# Fitting an antibody Fv to a DUF6973 domain from Streptomyces cinereoruber

This site posed a mixed chemical problem. The largely helical surface of the DUF6973 domain-containing protein combined aromatic side chains, which suit nonpolar partners, with arginines and lysine, which are costly to bury without polar ones. A binder had to accommodate both.

Target sequence: MLLATFRKGRVNNAIRHFMWQTSLTFFYGARAAKRLGDAHEWGESGTDTKIDQHNNSVARSFAVRNWWSMLRWYYSGSFWWNLRHYALVYINKVYLKTRWP

Starting Fv: VH: EVQLVESGGGLVQPGGSLRLSCVASGLTLDDPYPSWVRQAPGKGLEWVSAIYGLRGSTYYSDSVKGRFTISRDSSMNTLYLQMDSLRVEDTAVYFCARLGPEEEGGVITNALGFAYWGQGTLVTVSS VL: QSVVTQPPSVSAAPGQKVTISCSGGSFDSDDLYVSWYQQLPGTAPKLLIYDNNKRPSGIPDRFSGSKSGTSATLDITGLQTGDEADYYCGTYDYNEDISVFGGGTKLTVL

Co-folded model of the target and the binder:
């Protein structure tokens, strides 16, 4: 029970960071997204910070590379659904991390 | 078919102003990184400015910050560079440039490289 | 603030291989990407390599790029006289949204 709850919490955290950082990058650019991501991690340390910093960087790269797809999702009303979908795909492929390394 | 066309260059005295335009056809300038890149006569390439993101965040090289203003009109598919307080060292050919799309397996992504360039417009700042 | 350094010139005979280097302080970062451009006199630059090592459609495979440690390289094999041009590396750091070009390398084919 505790291990399953702990794993679910880290999966949810990876999804939230991915969706947050991709959307910030899409709207405002990677520089703004990184500054806000770094501010969010201020005063935090250890494994969780390394995981979050990695996932934030993956999210920024996804947004820059897939800008046209995100634009299409934005205007079609499927933006958040697709971001969550790709977060799950990236977790399954271990592009987003739920543990370190 | 794909074209970026710059205009608005010319001869201007130091301290003067010019507004450059880049009109795109066959591609959109709503991509996250349409840029101005300049090249002084006999010199290398220098990135000048870009717009990034749907909300249009602007970025400038240190050499032009505070004097140049980049903007975009999506309805006219046009990128602008307002150049104020021009100096002799701003003399250059100014290119409009954009990242290239790359398609693999039906997925379109941005190549992290300037695949599209205009012909350039010459700005000469001289007494 | 970044300075991107290239040798000012390189040369080699037709059919030979040449390597053009590009270096900078942030090149060991996974968040910095390198592109390479060919510029013939009086023309706009032409993209040869993007994403460190990928070629756009229409660029022959005798052009190749790599990024390792603090540097990136453009390799040109089977040199032809038409390869004589200026070559630039460009960097894009998508965490800073800034691009920087190297100073350029003049390739002479002797």

All structures, gains, losses and ties below were computed rather than measured. H: and L: mark the binder's heavy and light chains, numbered sequentially, and unprefixed residues belong to the target. Each mutant was built on and compared with the best design so far, and its mutations were kept only if it did better. Mutations came in pairs, so individual contributions are inferences.

## H:Asp30 to Ser and H:Tyr52 to Phe

This mutant was strongly favored by the calculation, and both mutations were kept. In CDR-H2, H:Phe52 retained the tyrosine's packing against Thr25 and Gly29 and added Val64, suggesting that this nonpolar spot suited a ring without a hydroxyl. H:Ser30 removed a CDR-H1 charge near Trp67 but made only glancing contact.

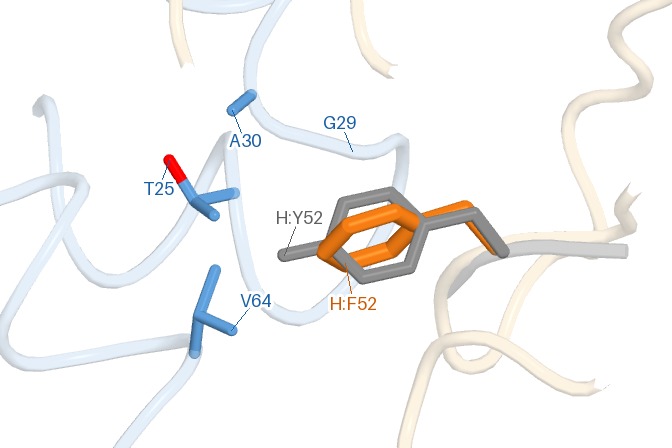
H:Tyr52 to Phe beside Thr25, Gly29, Ala30 and Val64, with the old side chain gray, the new one orange and target residues blue. Only one of the repeated predictions is pictured each time, with dashes for its possible hydrogen bonds; the text follows the consensus of the predictions, so the two can differ.

## H:Leu29 to Phe and H:Leu112 to Gly

The predicted effect was negative. H:Leu112 in CDR-H3 had rested against Arg65, and glycine left no side chain to do so, a plausible cost. H:Phe29 also lost the leucine's faint contact with Trp68.

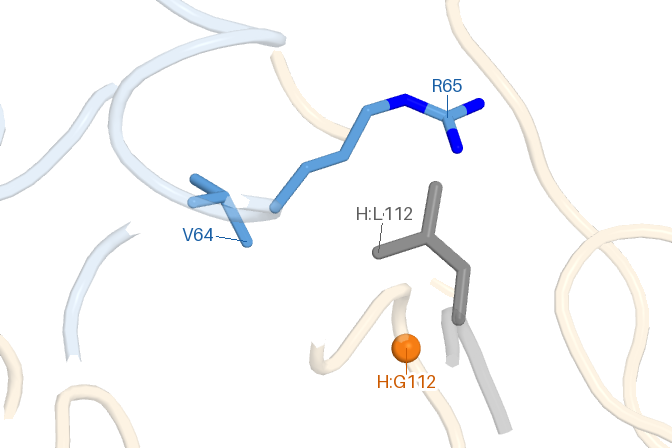
H:Leu112 to Gly near Val64 and Arg65.

## H:Gly53 to Pro and L:Glu96 to Asp

These mutations were predicted to be severely damaging, and the complex could not be modelled reliably. H:Gly53 had lain close to Thr25 through Tyr28 and Trp67, where proline may have distorted CDR-H2. Shortening L:Glu96 could also have strained its salt bridge to Arg31.

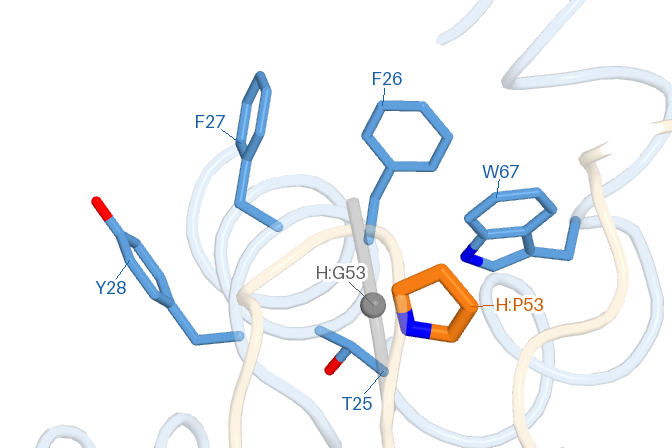
H:Gly53 to Pro laid onto the earlier pose, with Thr25, Phe26, Phe27, Tyr28 and Trp67.

## L:Asp51 to Glu and L:Tyr92 to Ile

The pair underperformed in silico. L:Glu51 preserved the CDR-L2 salt bridge to Arg65, but L:Lys54 now sat near that arginine, like charge against like, and H:Leu112 lost its packing there. L:Ile92 gave up the tyrosine's slight contacts with Ala30 and Val64. Either mutation could have unsettled the region.

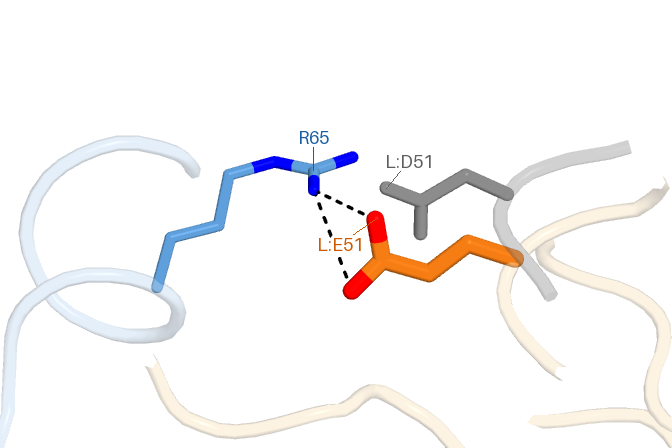
L:Asp51 to Glu beside Arg65.

## H:Asn110 to Gly and L:Asn95 to Asp

This combination was expected to hurt. Glycine kept the CDR-H3 backbone hydrogen bond to Arg65 but lost the asparagine's packing there and its bond to the Val64 backbone. L:Asp95 in CDR-L3 stayed against Lys34 and gained a salt bridge to Arg60, apparently too little to compensate.

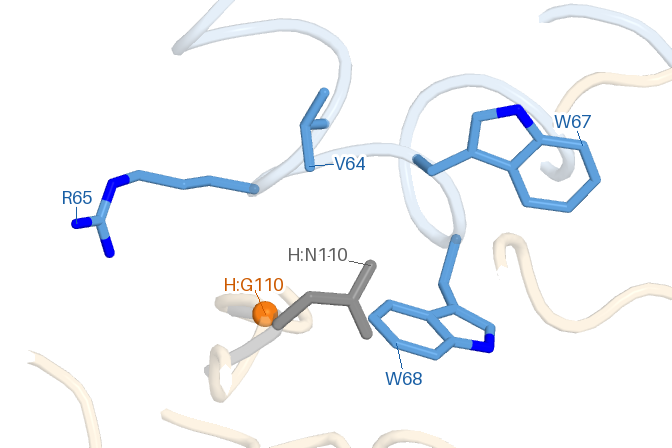
H:Asn110 to Gly with Val64, Arg65, Trp67 and Trp68.

## H:Leu29 to Val and L:Asp97 to Ser

The calculation disfavored this mutant. L:Asp97 had packed against Ala30 and Arg31 and hydrogen bonded to their backbone, whereas serine only grazed them. A carboxylate probably suits these exposed amides near the start of a helix. H:Val29 gained packing against Trp68 without rescuing the pair.

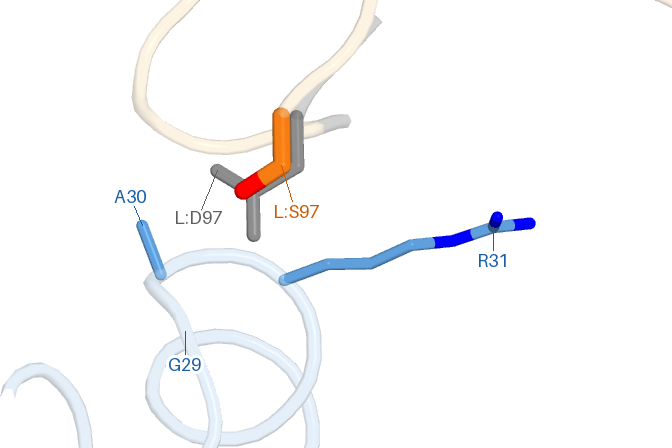
L:Asp97 to Ser near Gly29, Ala30 and Arg31.

## H:Gly53 to Asp and H:Ile108 to Tyr

The predicted effect was strongly negative, with no trustworthy pose. Both replacements of H:Gly53 had now ended this way, hinting that the loop needed glycine's small size or backbone freedom. However, H:Ile108 had packed against Trp68, and a bulkier tyrosine might also have interfered.

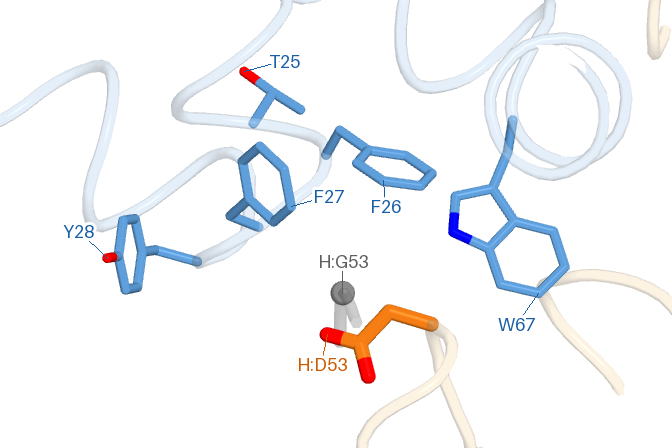
H:Gly53 to Asp with Thr25, Phe26, Phe27, Tyr28 and Trp67.

## H:Pro101 to Lys and L:Asn95 to Asp

These mutations were predicted to be tolerated but brought no gain, so neither was kept. L:Asp95 again paired with Arg60, while H:Lys101 lost the proline's marginal contact with Trp68. The salt bridge may have been worth little, since pairing charges also means stripping water from them.

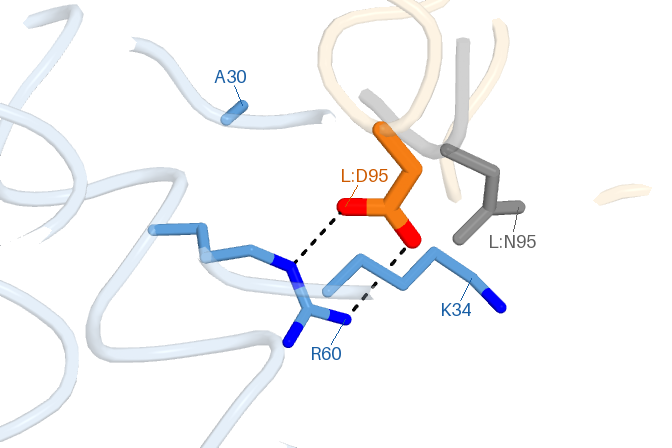
L:Asn95 to Asp with Ala30, Lys34 and Arg60.

## H:Tyr59 to Lys and L:Tyr33 to Leu

This mutant underperformed by a wide margin in silico. H:Tyr59 in CDR-H2 had hydrogen bonded to the Tyr28 backbone and lain against Arg31. Lysine lost both interactions and put a positive charge beside the arginine, the likelier problem given that L:Leu33 merely brushed Arg65, as its predecessor had.

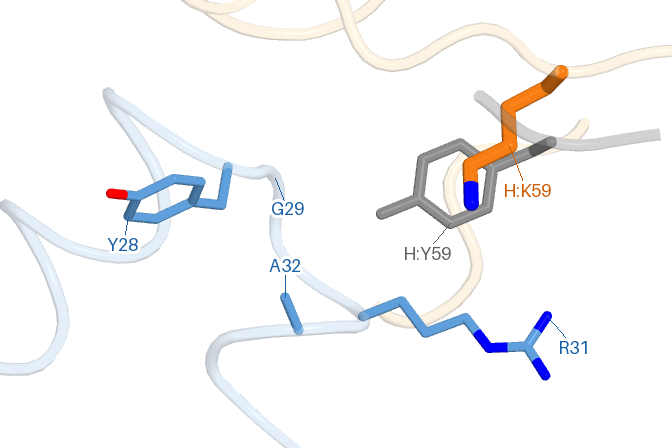
H:Tyr59 to Lys beside Tyr28, Gly29, Arg31 and Ala32.

## H:Pro32 to Val and H:Tyr59 to Met

The pair was disfavored by the calculation. Methionine still packed against Arg31 but could not replace the hydrogen bond to Tyr28, suggesting that the tyrosine offered more than bulk. In CDR-H1, H:Val32 kept the proline's contact with Trp67 but lost Val64.

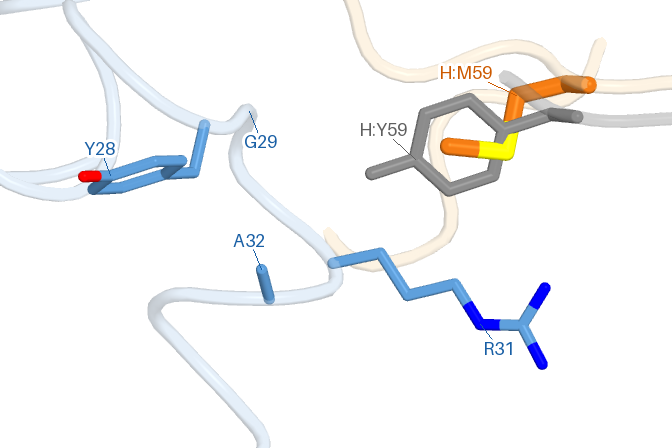
H:Tyr59 to Met beside Tyr28, Gly29, Arg31 and Ala32.

## H:Pro32 to Tyr and L:Asp31 to His

These mutations were predicted to be advantageous, and both were carried forward. H:Tyr32 kept the packing against Val64 and Trp67, reached Trp68 and hydrogen bonded to the Val64 backbone, a bond that H:Asn110 gave up. L:His31 lost the aspartate's hydrogen bond to the target's Ser57 and made no lasting contact, so the tyrosine probably supplied the gain.

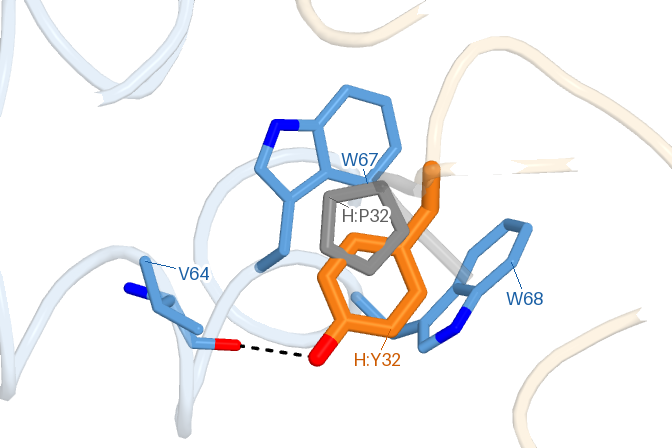
H:Pro32 to Tyr with Val64, Trp67 and Trp68.

## H:Tyr59 to Asp and H:Thr109 to Glu

This mutant was expected to hurt considerably. H:Asp59 formed a salt bridge to Arg31, and H:Glu109 formed one to Arg65, which threonine had hardly reached. But the tyrosine's packing and bond to Tyr28 disappeared, and H:Phe52 lost Thr25 and Gly29. Matching charges seemed a poor substitute for that close fit.

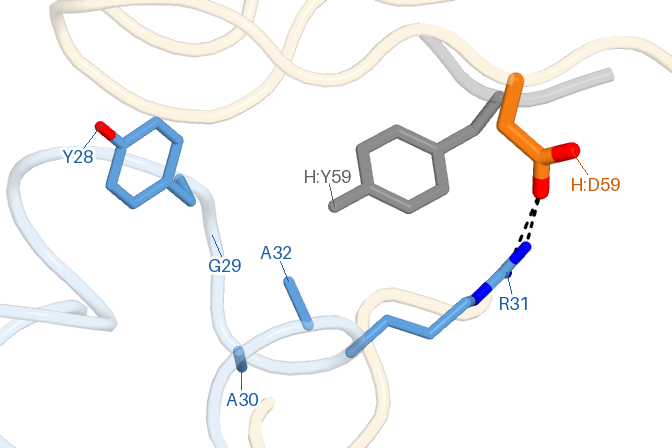
H:Tyr59 to Asp with Tyr28, Gly29, Ala30, Arg31 and Ala32.

## H:Phe52 to Tyr and H:Ser57 to Lys

The calculation strongly disfavored this pair. H:Tyr52 only skimmed Tyr28 and Gly29, whereas phenylalanine had packed against Thr25, Gly29, Val64 and Trp67. H:Lys57 lost the serine's hydrogen bond to the Tyr28 backbone. Tyrosine had packed adequately in the starting design, so the long lysine may have helped displace it.

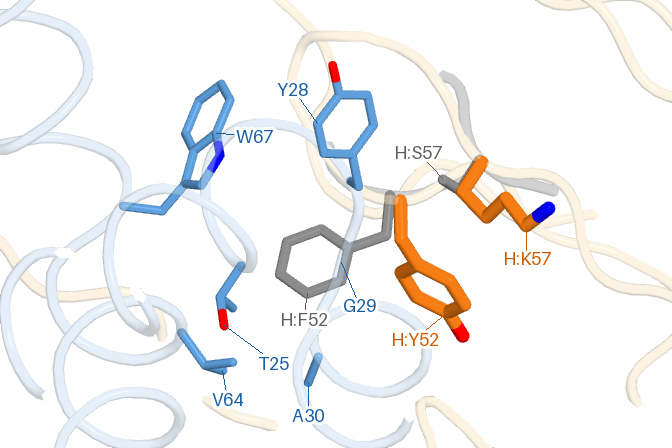
H:Phe52 to Tyr and H:Ser57 to Lys with Thr25, Tyr28, Gly29, Ala30, Val64 and Trp67.

## H:Val107 to Glu and L:Asp97 to Glu

The predicted effect was positive, and both mutations were kept. L:Glu97 retained the hydrogen bond to the Ala30 backbone, lost the one to Arg31 and shifted its packing from Ala30 to Arg31. L:Tyr94 gained packing against Ala30 and Val64. Neither residue at H:107 made steady target contact, so the contacts explained the gain only partly.

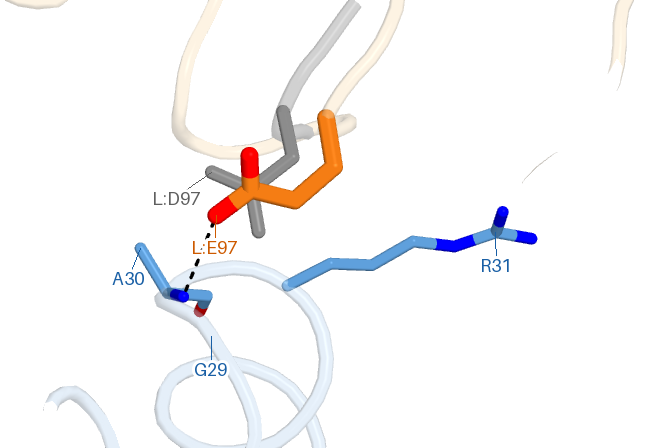
L:Asp97 to Glu near Gly29, Ala30 and Arg31.

## H:Tyr32 to Pro and L:Asn95 to Asp

This mutant underperformed in silico. Proline still packed against Trp67 and Trp68 but lost the hydrogen bond to Val64, which H:Asn110 regained while losing its own to Trp67. L:Asp95 again bridged to Arg60. Since that mutation had appeared in a neutral pair, removing the tyrosine was the likelier cause.

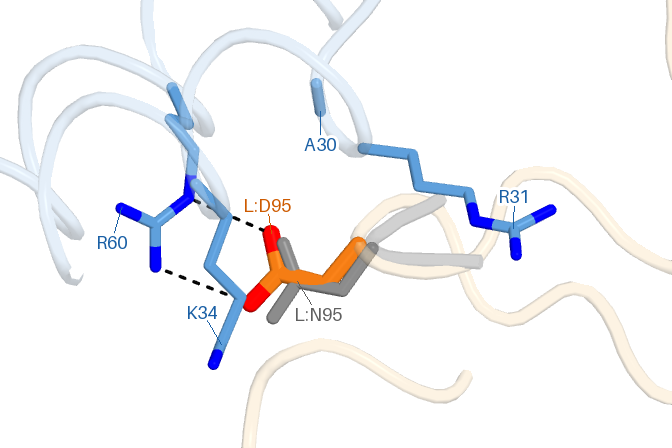
L:Asn95 to Asp with Ala30, Arg31, Lys34 and Arg60.

## The resulting design

The best design overall carried H:Ser30, H:Tyr32, H:Phe52, H:Glu107, L:His31 and L:Glu97. It far outperformed the start in silico, with a confidently predicted interface.

Final Fv: VH: EVQLVESGGGLVQPGGSLRLSCVASGLTLSDYYPSWVRQAPGKGLEWVSAIFGLRGSTYYSDSVKGRFTISRDSSMNTLYLQMDSLRVEDTAVYFCARLGPEEEGGEITNALGFAYWGQGTLVTVSS VL: QSVVTQPPSVSAAPGQKVTISCSGGSFDSDHLYVSWYQQLPGTAPKLLIYDNNKRPSGIPDRFSGSKSGTSATLDITGLQTGDEADYYCGTYDYNEEISVFGGGTKLTVL

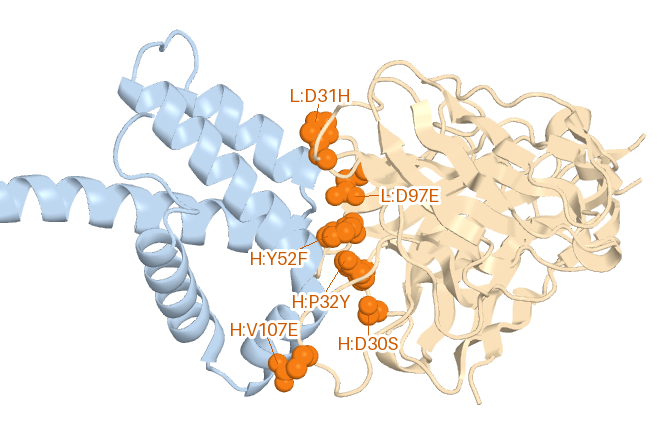
The final complex, with the target pale blue, the binder pale orange and side chains that differ from the start as orange spheres.

## What this target wants from a binder

The predictions favored aromatic packing combined with hydrogen bonds to the target's backbone. Around Val64, Trp67 and Trp68, that meant tyrosine at H:32 and phenylalanine at H:52. Along Phe26 to Arg31, they favored glycine at H:53, a small hydroxyl at H:57 and tyrosine at H:59. H:Leu54 and H:Arg55 supplied backbone pairing and packing there, though neither was varied.

Arg65 was best served by H:Asn110, H:Leu112 and the L:Asp51 salt bridge. At Ala30 and Arg31, the models preferred a carboxylate at L:97, with glutamate in the best design and L:Tyr94 packed nearby.

The predictions argued against crowding H:53, placing lysine at H:57 or H:59, and stripping the side chains at H:110 or H:112. They also gave no reason to chase the arginines with extra acids, since mutants that added salt bridges at L:95, H:59 or H:109 never came out ahead.